# Substitutions in a minibinder against phosphoglycerate kinase

The target is phosphoglycerate kinase from Actinomycetes.

Target sequence: MSDLQCASRIILARHGEAEYEQPELADEGGSLTTLGRQQAAGLAGRLADRKVSHVYTSTLARAVQTGEIVAAALGISVTTRRALVEYGEGELTDDDAFTEIYRRWTDGDLDVRVPGAETGAEGIERFRSALSEIADQHRGEDVLVISHGGLLRMGVPALVRLDGHEARRIGNCEFVEVDIDGDGWVCRAW

Starting binder: MILYGKAFNIAYEKLKEQVDLDDISEVVSSKAEIVGDYVRVEVEYIKKSGEIETQIFLLLKENVEE

Computed backbone of the complex, before any changes:
């Protein structure tokens, strides 16, 4: 008989440090920096005794590279999901314009649209849908989900009951643990 | 170490050989798993018609190992 609680334990992580987060690109190729690869290996180490059954990533190279390092260390498989990608910048060419839209989202104005891209609410909904599908496939299991700083920052507070935990910034290869079941989404550890 | 990113990229190139890219709206999910001497890559995509299709590719592990 499997676990009777039926919850899925989702380990929501941010990808490792990537070359787009550094002004100087490494000669190592790919999206992850040398530090990002070390961060991914460290994440695998922190998860070694958790019986993680699967790794989900976004379709972006920096997340896939993080996931493949963890998957190799833990001996498990990888699935990408497009719904886990970072918020797009659309038609914006000005970093200040995107920063202001993001600020408005964090203030609760979730229907502000990045021109040519999505709103804050649309990103939260695709994140919800993806995590719900993953949770349904992994009842009674722990799974790693690798996504991105913006999507995690918007999605976790919107979808997850914090249950006395305090939200904080999720750094590269840091994670929050969430139990997802029929009764709701609850932060287990942060 | 299996390079899952490389496996996905090889599967996408094989998909391009079988399906007109102009008919593909987006790839929504890809799953890679080790099966014996192969990495089995399952690619799920949406056609511009709205139809969802899945293709499966078997790649030799030696071709996607570091």
């Amino acid at each position: 008989m499997s676990d009777l609680q039926c919850a899925s334990r989702i380990i929501l992580a941010r990808h490792g440090e990537a070359e787009y987060e550094q002004p100087e690109l490494a000669d190592e190729g790919g999206s992850l920096t040398t530090l990002g690869r070390q961060q991914a290996a460290g994440l695998a180490g922190r998860l070694a005794d958790r019986k993680v059954s699967h790794v989900y990533t976004s379709t972006l190279a920096r997340a896939v590279q993080t996931g493949e390092i963890v998957a190799a260390a833990l001996g498990i498989s990888v699935t990408t999901r497009r719904a886990l990608v970072e918020y797009g910048e659309g038609e914006l060419t000005d970093d200040d314009a995107f920063t202001e839209i993001y600020r408005r989202w964090t203030d609760g104005d979730l229907d502000v649209r990045v021109p040519g891209a999505e709103t804050g609410a649309e990103g939260i909904e695709r994140f919800r849908s993806a995590l719900s599908e993953i949770a349904d496939q992994h009842r009674g299991e722990d799974v790693l989900v690798i996504s991105h700083g913006g999507l995690l920052r918007m999605g976790v507070p919107a979808l997850v009951r914090l249950d006395g935990h305090e939200a904080r910034r999720i750094g590269n290869c840091e994670f929050v643990e969430v139990d997802i079941d029929g009764d709701g989404w609850v932060c287990r550890a942060w | 170490m299996i390079l899952y990113g490389k496996a996905f990229n090889i599967a996408y190139e094989k998909l391009k050989e079988q399906v007109d890219l102009d008919d593909i709206s987006e790839v929504v999910s890809s799953k890679a798993e080790i099966v014996g001497d192969y990495v089995r890559v399952e690619v799920e995509y949406i056609k511009k018609s709205g139809e969802i299709e899945t293709q499966i590719f078997l790649l030799l592990k030696e071709n996607v190992e570091e």

All structures and binding outcomes here are computational predictions, and none has been measured.

## The binder's first helix and first strand

The first step changes binder tyrosine 4 to phenylalanine, aspartate 20 to glycine, leucine 21 to alanine and serine 30 to alanine. The predicted effect is positive, and this design becomes the incumbent, the best so far and the basis for further substitutions.

On the binder's helix, Phe4 gives up tyrosine's hydrogen bond to the backbone of target Ile76, but adds target Ala71 to its packing against Glu68 and Val78. On the strand, Ala30 keeps the backbone bonds to target Thr80, while loop positions 20 and 21 make no lasting contact. No single substitution can take the credit.

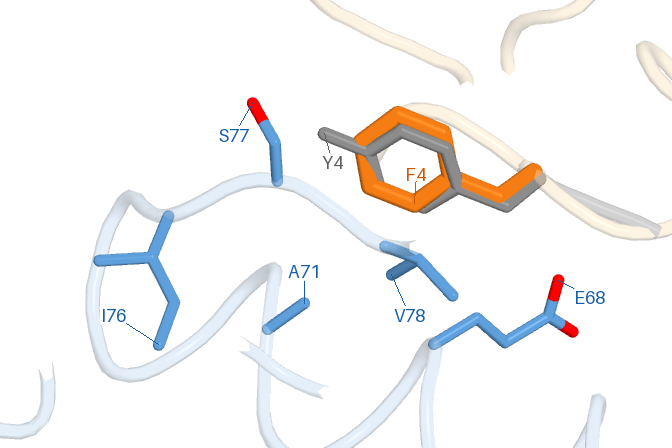
Tyrosine 4 (gray) to phenylalanine (orange), with target Glu68, Ala71, Ile76 and Val78 in blue. Each close-up shows one of several predicted models, with close polar atoms joined by dashes; the text goes by what most predictions agree on, which may be fewer bonds.

Next come methionine 1 to valine, leucine 3 to isoleucine, lysine 31 to glutamine and alanine 32 to glycine. The result is a large predicted loss, with no reliable model of the complex. In the incumbent, Lys31 rests against target His54 and Thr79, and Ala32 pairs with the backbone of target Val78. A flexible glycine might loosen that pairing, though the other changes could also matter.

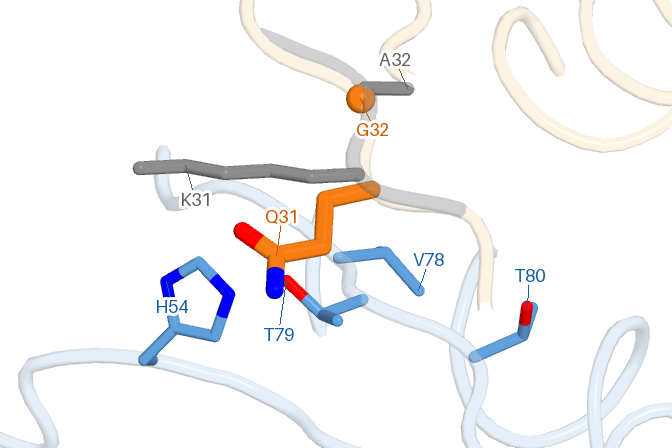
Lysine 31 to glutamine and alanine 32 to glycine, overlaid on the earlier pose by target His54, Val78 and Thr79.

Changing valine 28 to isoleucine is predicted to be neutral, so valine stays. Either residue bonds backbone to backbone with target Arg82, an interaction that has no need of the extra carbon.

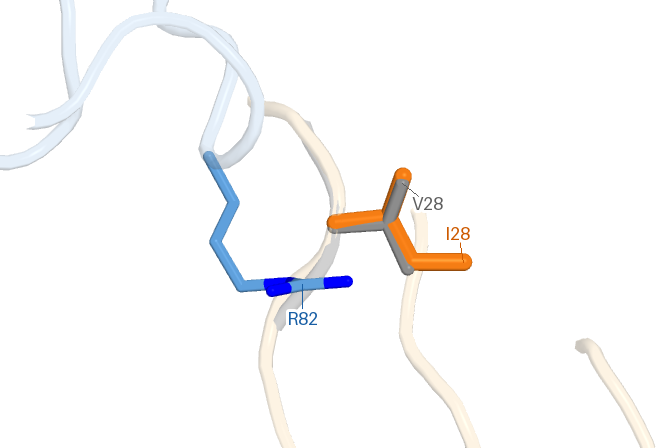
Valine 28 to isoleucine, beside target Arg82.

Alanine 30 to valine is predicted to diminish binding sharply. Alanine's backbone bonds to target Thr80, whereas the variant cannot be placed with confidence. Valine usually suits strands, but since both serine and alanine are accommodated here, the site probably lacks room for a branched side chain.

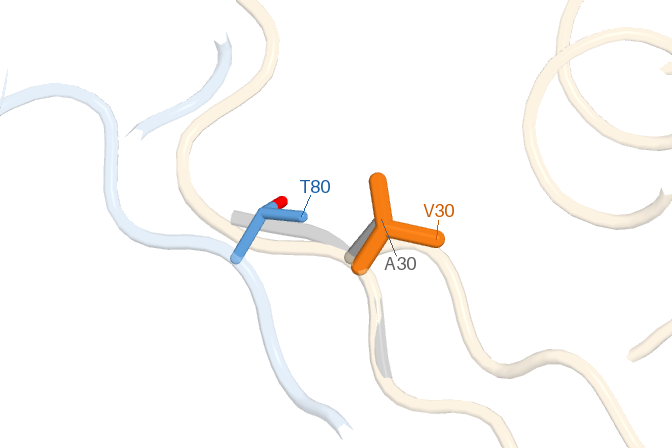
Alanine 30 to valine, beside target Thr80.

## The binder's N-terminus and the target helix

Methionine 1 to phenylalanine brings a large predicted gain and gives a new incumbent. Methionine lay against target Ala72, but the ring settles farther along that helix, on Ala61, Val64 and Gln65.

Its neighbors adjust too. Binder Ile2 now packs against target Glu68 and Ile69 and makes a backbone hydrogen bond to Glu68, while binder Phe4 loses its bond and packing there. The broad, nonpolar ring seems to seat the whole N-terminus more favorably.

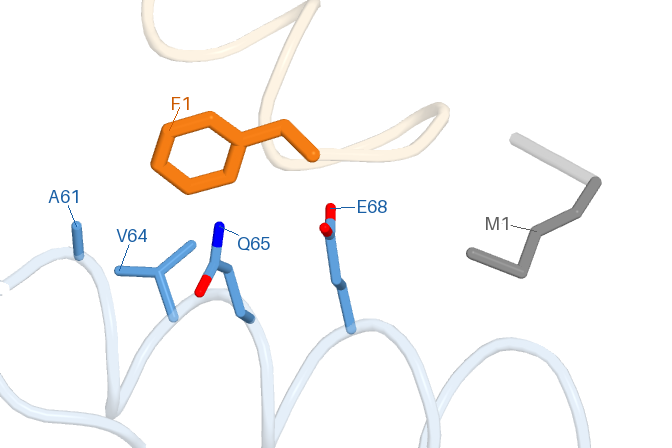
Methionine 1 to phenylalanine, with the old binder overlaid on the new pose by target Ala61, Val64 and Gln65.

The following step combines phenylalanine 1 to isoleucine, valine 27 to proline, serine 29 to aspartate and lysine 31 to arginine. Its predicted effect is strongly negative, and no dependable pose emerges. The ring at position 1 is gone, and proline, which lacks an amide hydrogen, may disrupt the strand where Val27's backbone bonded to target Arg82.

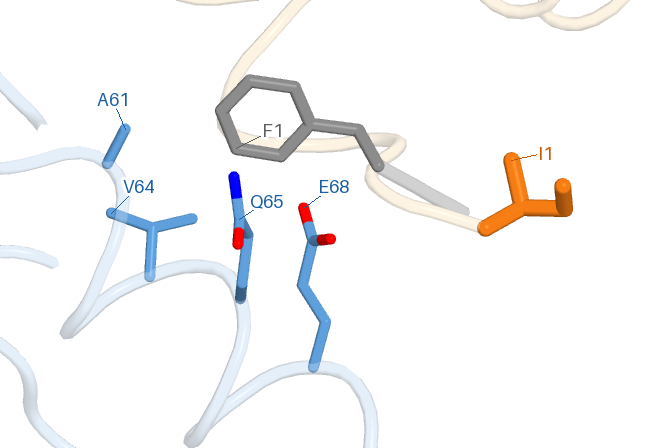
Phenylalanine 1 to isoleucine, near target Ala61, Val64 and Gln65.

Phenylalanine 1 to methionine, leucine 3 to lysine, lysine 14 to methionine and serine 29 to aspartate together give a large predicted loss. The binder's placement becomes uncertain. Its Leu3 only grazed target Glu68 and its Lys14 had no steady contact, so suspicion falls on removing the ring or replacing Ser29, which bonded to the backbone of target Thr80.

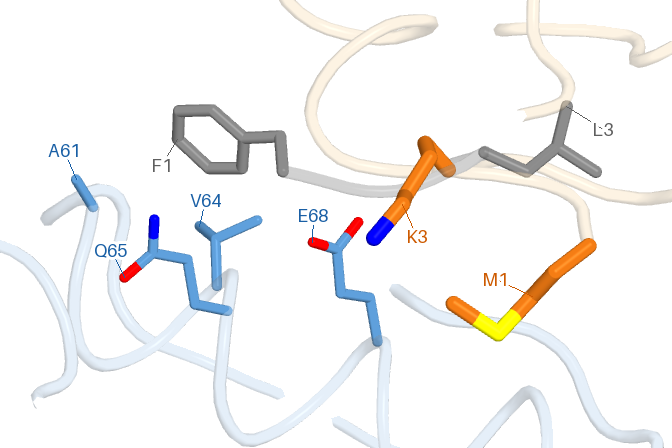
Phenylalanine 1 to methionine and leucine 3 to lysine, overlaid on the earlier pose by target Val64, Gln65 and Glu68.

Another step takes phenylalanine 1 to tyrosine, phenylalanine 4 to valine, alanine 30 to serine and glutamate 33 to tyrosine. Predicted binding falls steeply, leaving no trustworthy pose. Valine may be too short to cover target Ala71, Ser77 and Val78 as Phe4 did, so this result cannot tell us whether position 1 tolerates tyrosine.

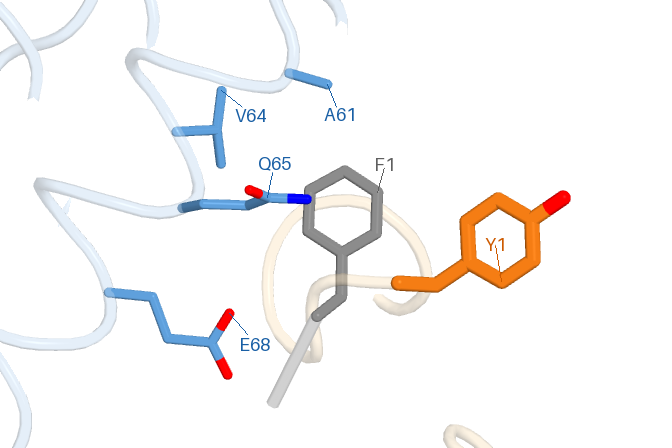
Phenylalanine 1 to tyrosine, near target Ala61, Val64 and Gln65.

## The helix face over target Val64 and Val78

On its own, phenylalanine 4 to tryptophan has a strongly negative predicted effect. Phe4 fits between Ala71 on the target's helix and Ser77 and Val78 on its strand, but the variant finds no convincing fit. Since tyrosine also fitted in the starting design, the double ring is probably too bulky.

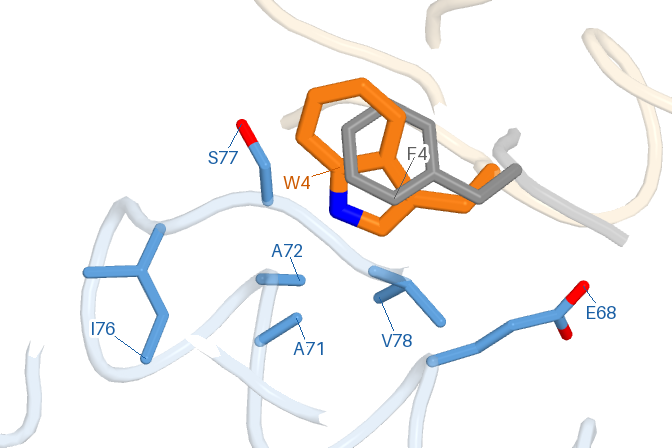
Phenylalanine 4 to tryptophan, among target Ala71, Ser77 and Val78.

Leucine 3 to methionine, glycine 5 to aspartate, tyrosine 12 to histidine and lysine 31 to glutamine are predicted to diminish binding greatly. Asp5 keeps glycine's backbone bond to target Glu68, and adds packing on target Val64 and Gln65 and a hydrogen bond to the latter. Binder Phe1, however, leaves that patch for target Glu68, Ile69 and Ala72. Gln31 loses target His54, His12 loses a faint contact with target Thr80, and position 3 remains peripheral.

A plausible reading is that a side chain at position 5 displaces the Phe1 ring. New contacts can come at the expense of better ones.

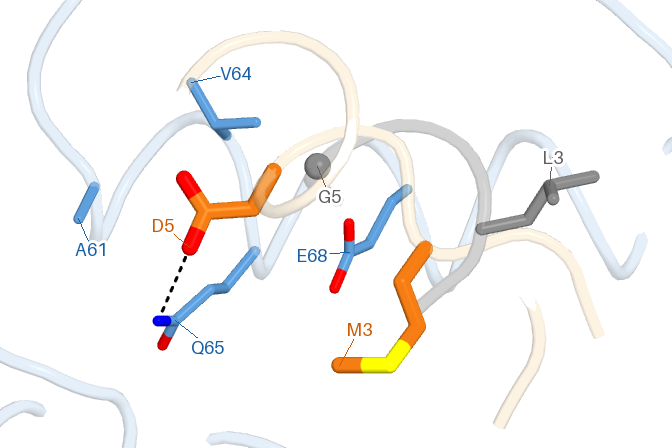
Glycine 5 to aspartate and leucine 3 to methionine, near target Val64, Gln65 and Glu68.

The next set is phenylalanine 4 to aspartate, phenylalanine 8 to glutamine, glutamate 26 to lysine and lysine 31 to tryptophan. A large predicted loss follows, without a reliable complex. Phe8 covered target Val64, Val78 and Thr80, and polar replacements for both helix rings likely suit this largely nonpolar surface poorly. Lys26 also puts a positive charge where glutamate met target Arg82.

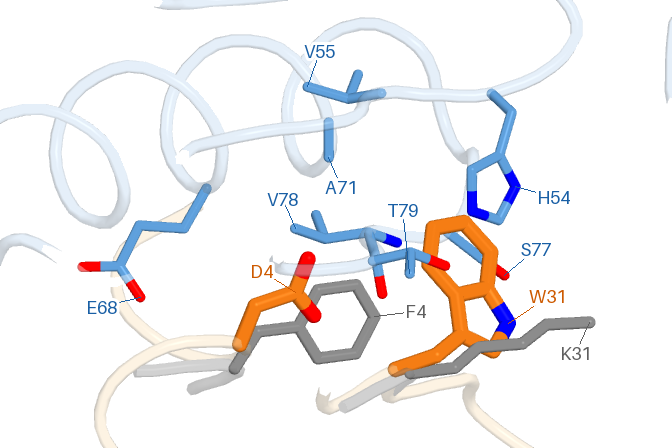
Phenylalanine 4 to aspartate and lysine 31 to tryptophan, overlaid on the earlier pose by target His54, Ala71, Val78 and Thr79.

With phenylalanine 1 to lysine, phenylalanine 4 to arginine, phenylalanine 8 to isoleucine and serine 29 to valine, the predicted effect is strongly negative. No clear binding mode remains. All three interface rings disappear, two in favor of charges that are costly to bury, and valine lacks serine's hydrogen-bonding hydroxyl.

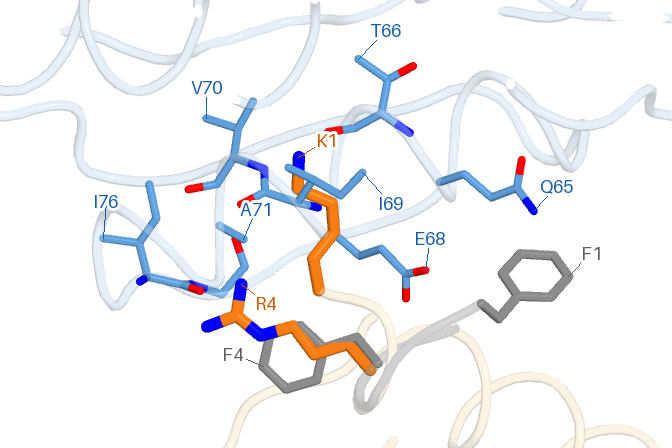
Phenylalanine 1 to lysine and phenylalanine 4 to arginine, overlaid on the earlier pose by target Gln65, Glu68 and Ala71.

Phenylalanine 8 to leucine, alanine 30 to methionine, lysine 31 to glutamine and glutamate 33 to aspartate produce a heavy predicted loss. The pose is unresolved, but leucine may cover less of target Val64 and Val78, and methionine may crowd the pairing with target Thr80.

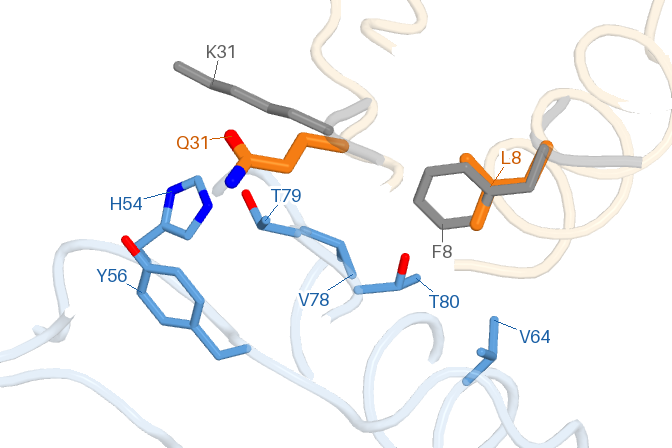
Lysine 31 to glutamine and phenylalanine 8 to leucine, overlaid on the earlier pose by target His54, Val64, Val78 and Thr79.

## Around target Ile69 and Thr80

Isoleucine 2 to leucine leaves predicted binding about the same, and the incumbent stands. Leucine preserves the backbone bond to target Glu68 and the packing on Glu68 and Ile69, although binder Phe4 loses touch with target Ala71. Either hydrophobic shape appears to serve.

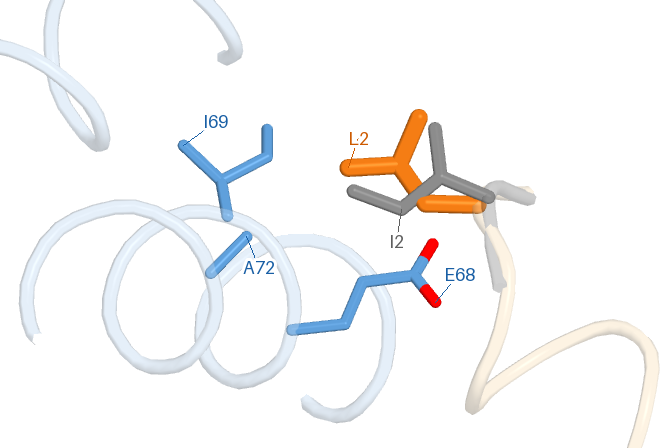
Isoleucine 2 to leucine, near target Glu68, Ile69 and Ala72.

Combining isoleucine 2 to alanine, phenylalanine 8 to leucine, glutamate 26 to leucine and alanine 30 to glutamine is predicted to diminish binding severely. There is no credible pose to inspect. The substitutions shrink two packing side chains, remove the acid beside target Arg82 and enlarge position 30, any of which could contribute.

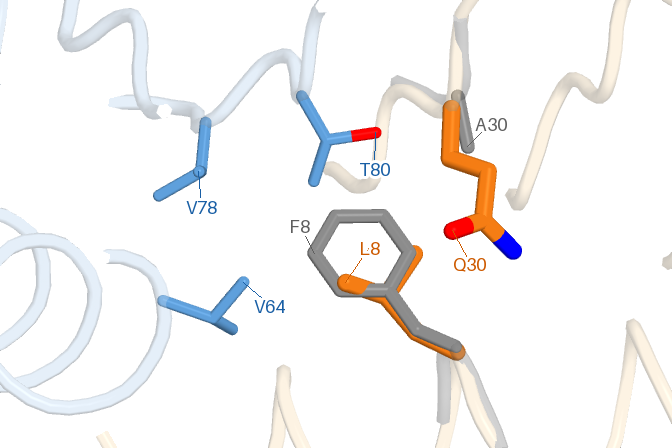
Alanine 30 to glutamine and phenylalanine 8 to leucine, overlaid on the earlier pose by target Val64, Val78 and Thr80.

For tyrosine 12 to phenylalanine, serine 29 to glutamate, alanine 30 to threonine and glutamate 33 to alanine, the predicted loss is large and the placement uncertain. Binder Tyr12 and Glu33 only brushed the target, so positions 29 and 30, both previously bonded to target Thr80, are likelier causes. Threonine is branched much like valine.

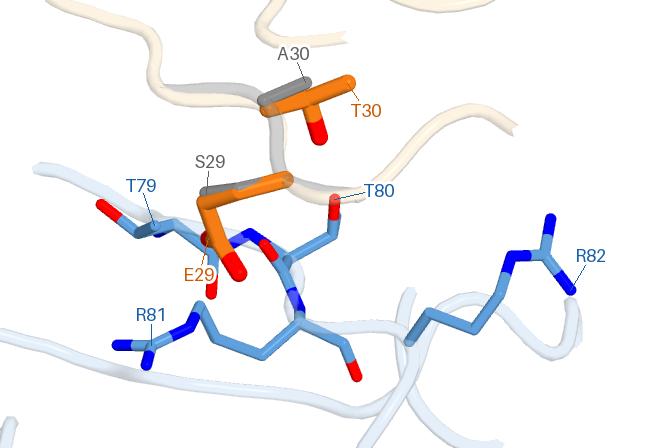
Serine 29 to glutamate and alanine 30 to threonine, overlaid on the earlier pose by target Thr80 and Arg81.

A further step changes phenylalanine 1 to methionine, isoleucine 2 to leucine, valine 19 to leucine and alanine 30 to valine. The predicted effect is strongly negative, with no well-defined complex. Binder Val19 had no stable contact and Leu2 was neutral alone, so the earlier single substitutions point to the missing ring and to valine opposite target Thr80.

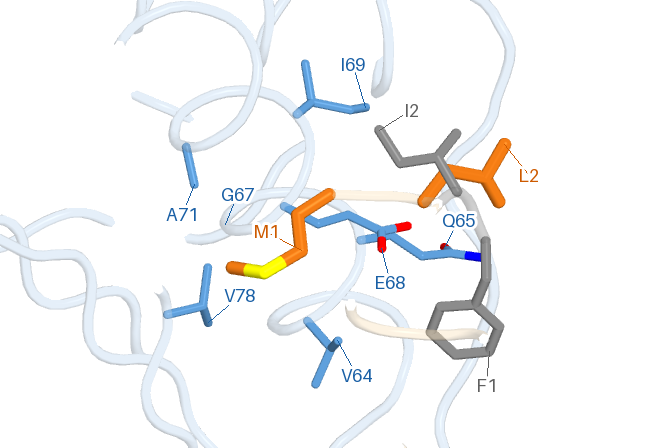
Phenylalanine 1 to methionine and isoleucine 2 to leucine, overlaid on the earlier pose by target Val64, Glu68 and Ile69.

## The whole interface

The best design carries methionine 1 to phenylalanine, tyrosine 4 to phenylalanine, aspartate 20 to glycine, leucine 21 to alanine and serine 30 to alanine. Together they are predicted to boost binding greatly over the start, with a confidently modelled interface.

Final binder: FILFGKAFNIAYEKLKEQVGADDISEVVSAKAEIVGDYVRVEVEYIKKSGEIETQIFLLLKENVEE

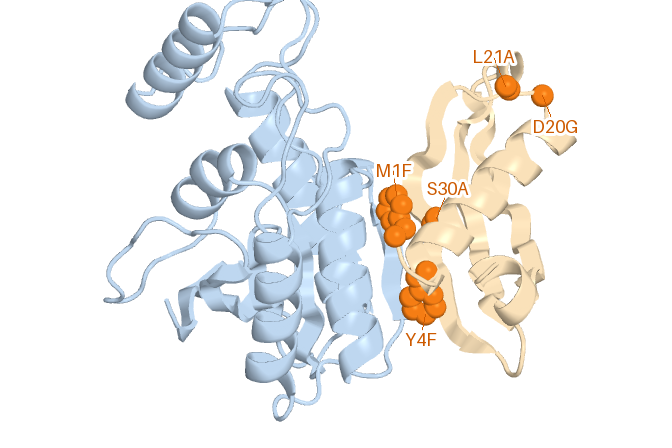
The final complex, with the target pale blue, the binder pale orange and side chains that differ from the start as orange spheres.

The predictions favor a binder that lays hydrophobic side chains across the target's helix and neighboring strand. Phenylalanine at position 1, against target Ala61, Val64 and Gln65, has the clearest support. Isoleucine or leucine serves at position 2, and a single aromatic ring at 4. Gly5 and Phe8 look worth keeping, although they were only changed alongside other residues.

They also favor a binder strand, from position 27 to 32, that hydrogen-bonds along target Val78, Thr80 and Arg82, with a small residue such as alanine at 30. The clearest things to avoid are tryptophan at 4 and valine at 30. Combined substitutions argue more tentatively against charges in place of the rings, acidic residues at 29, and proline or glycine in the pairing strand.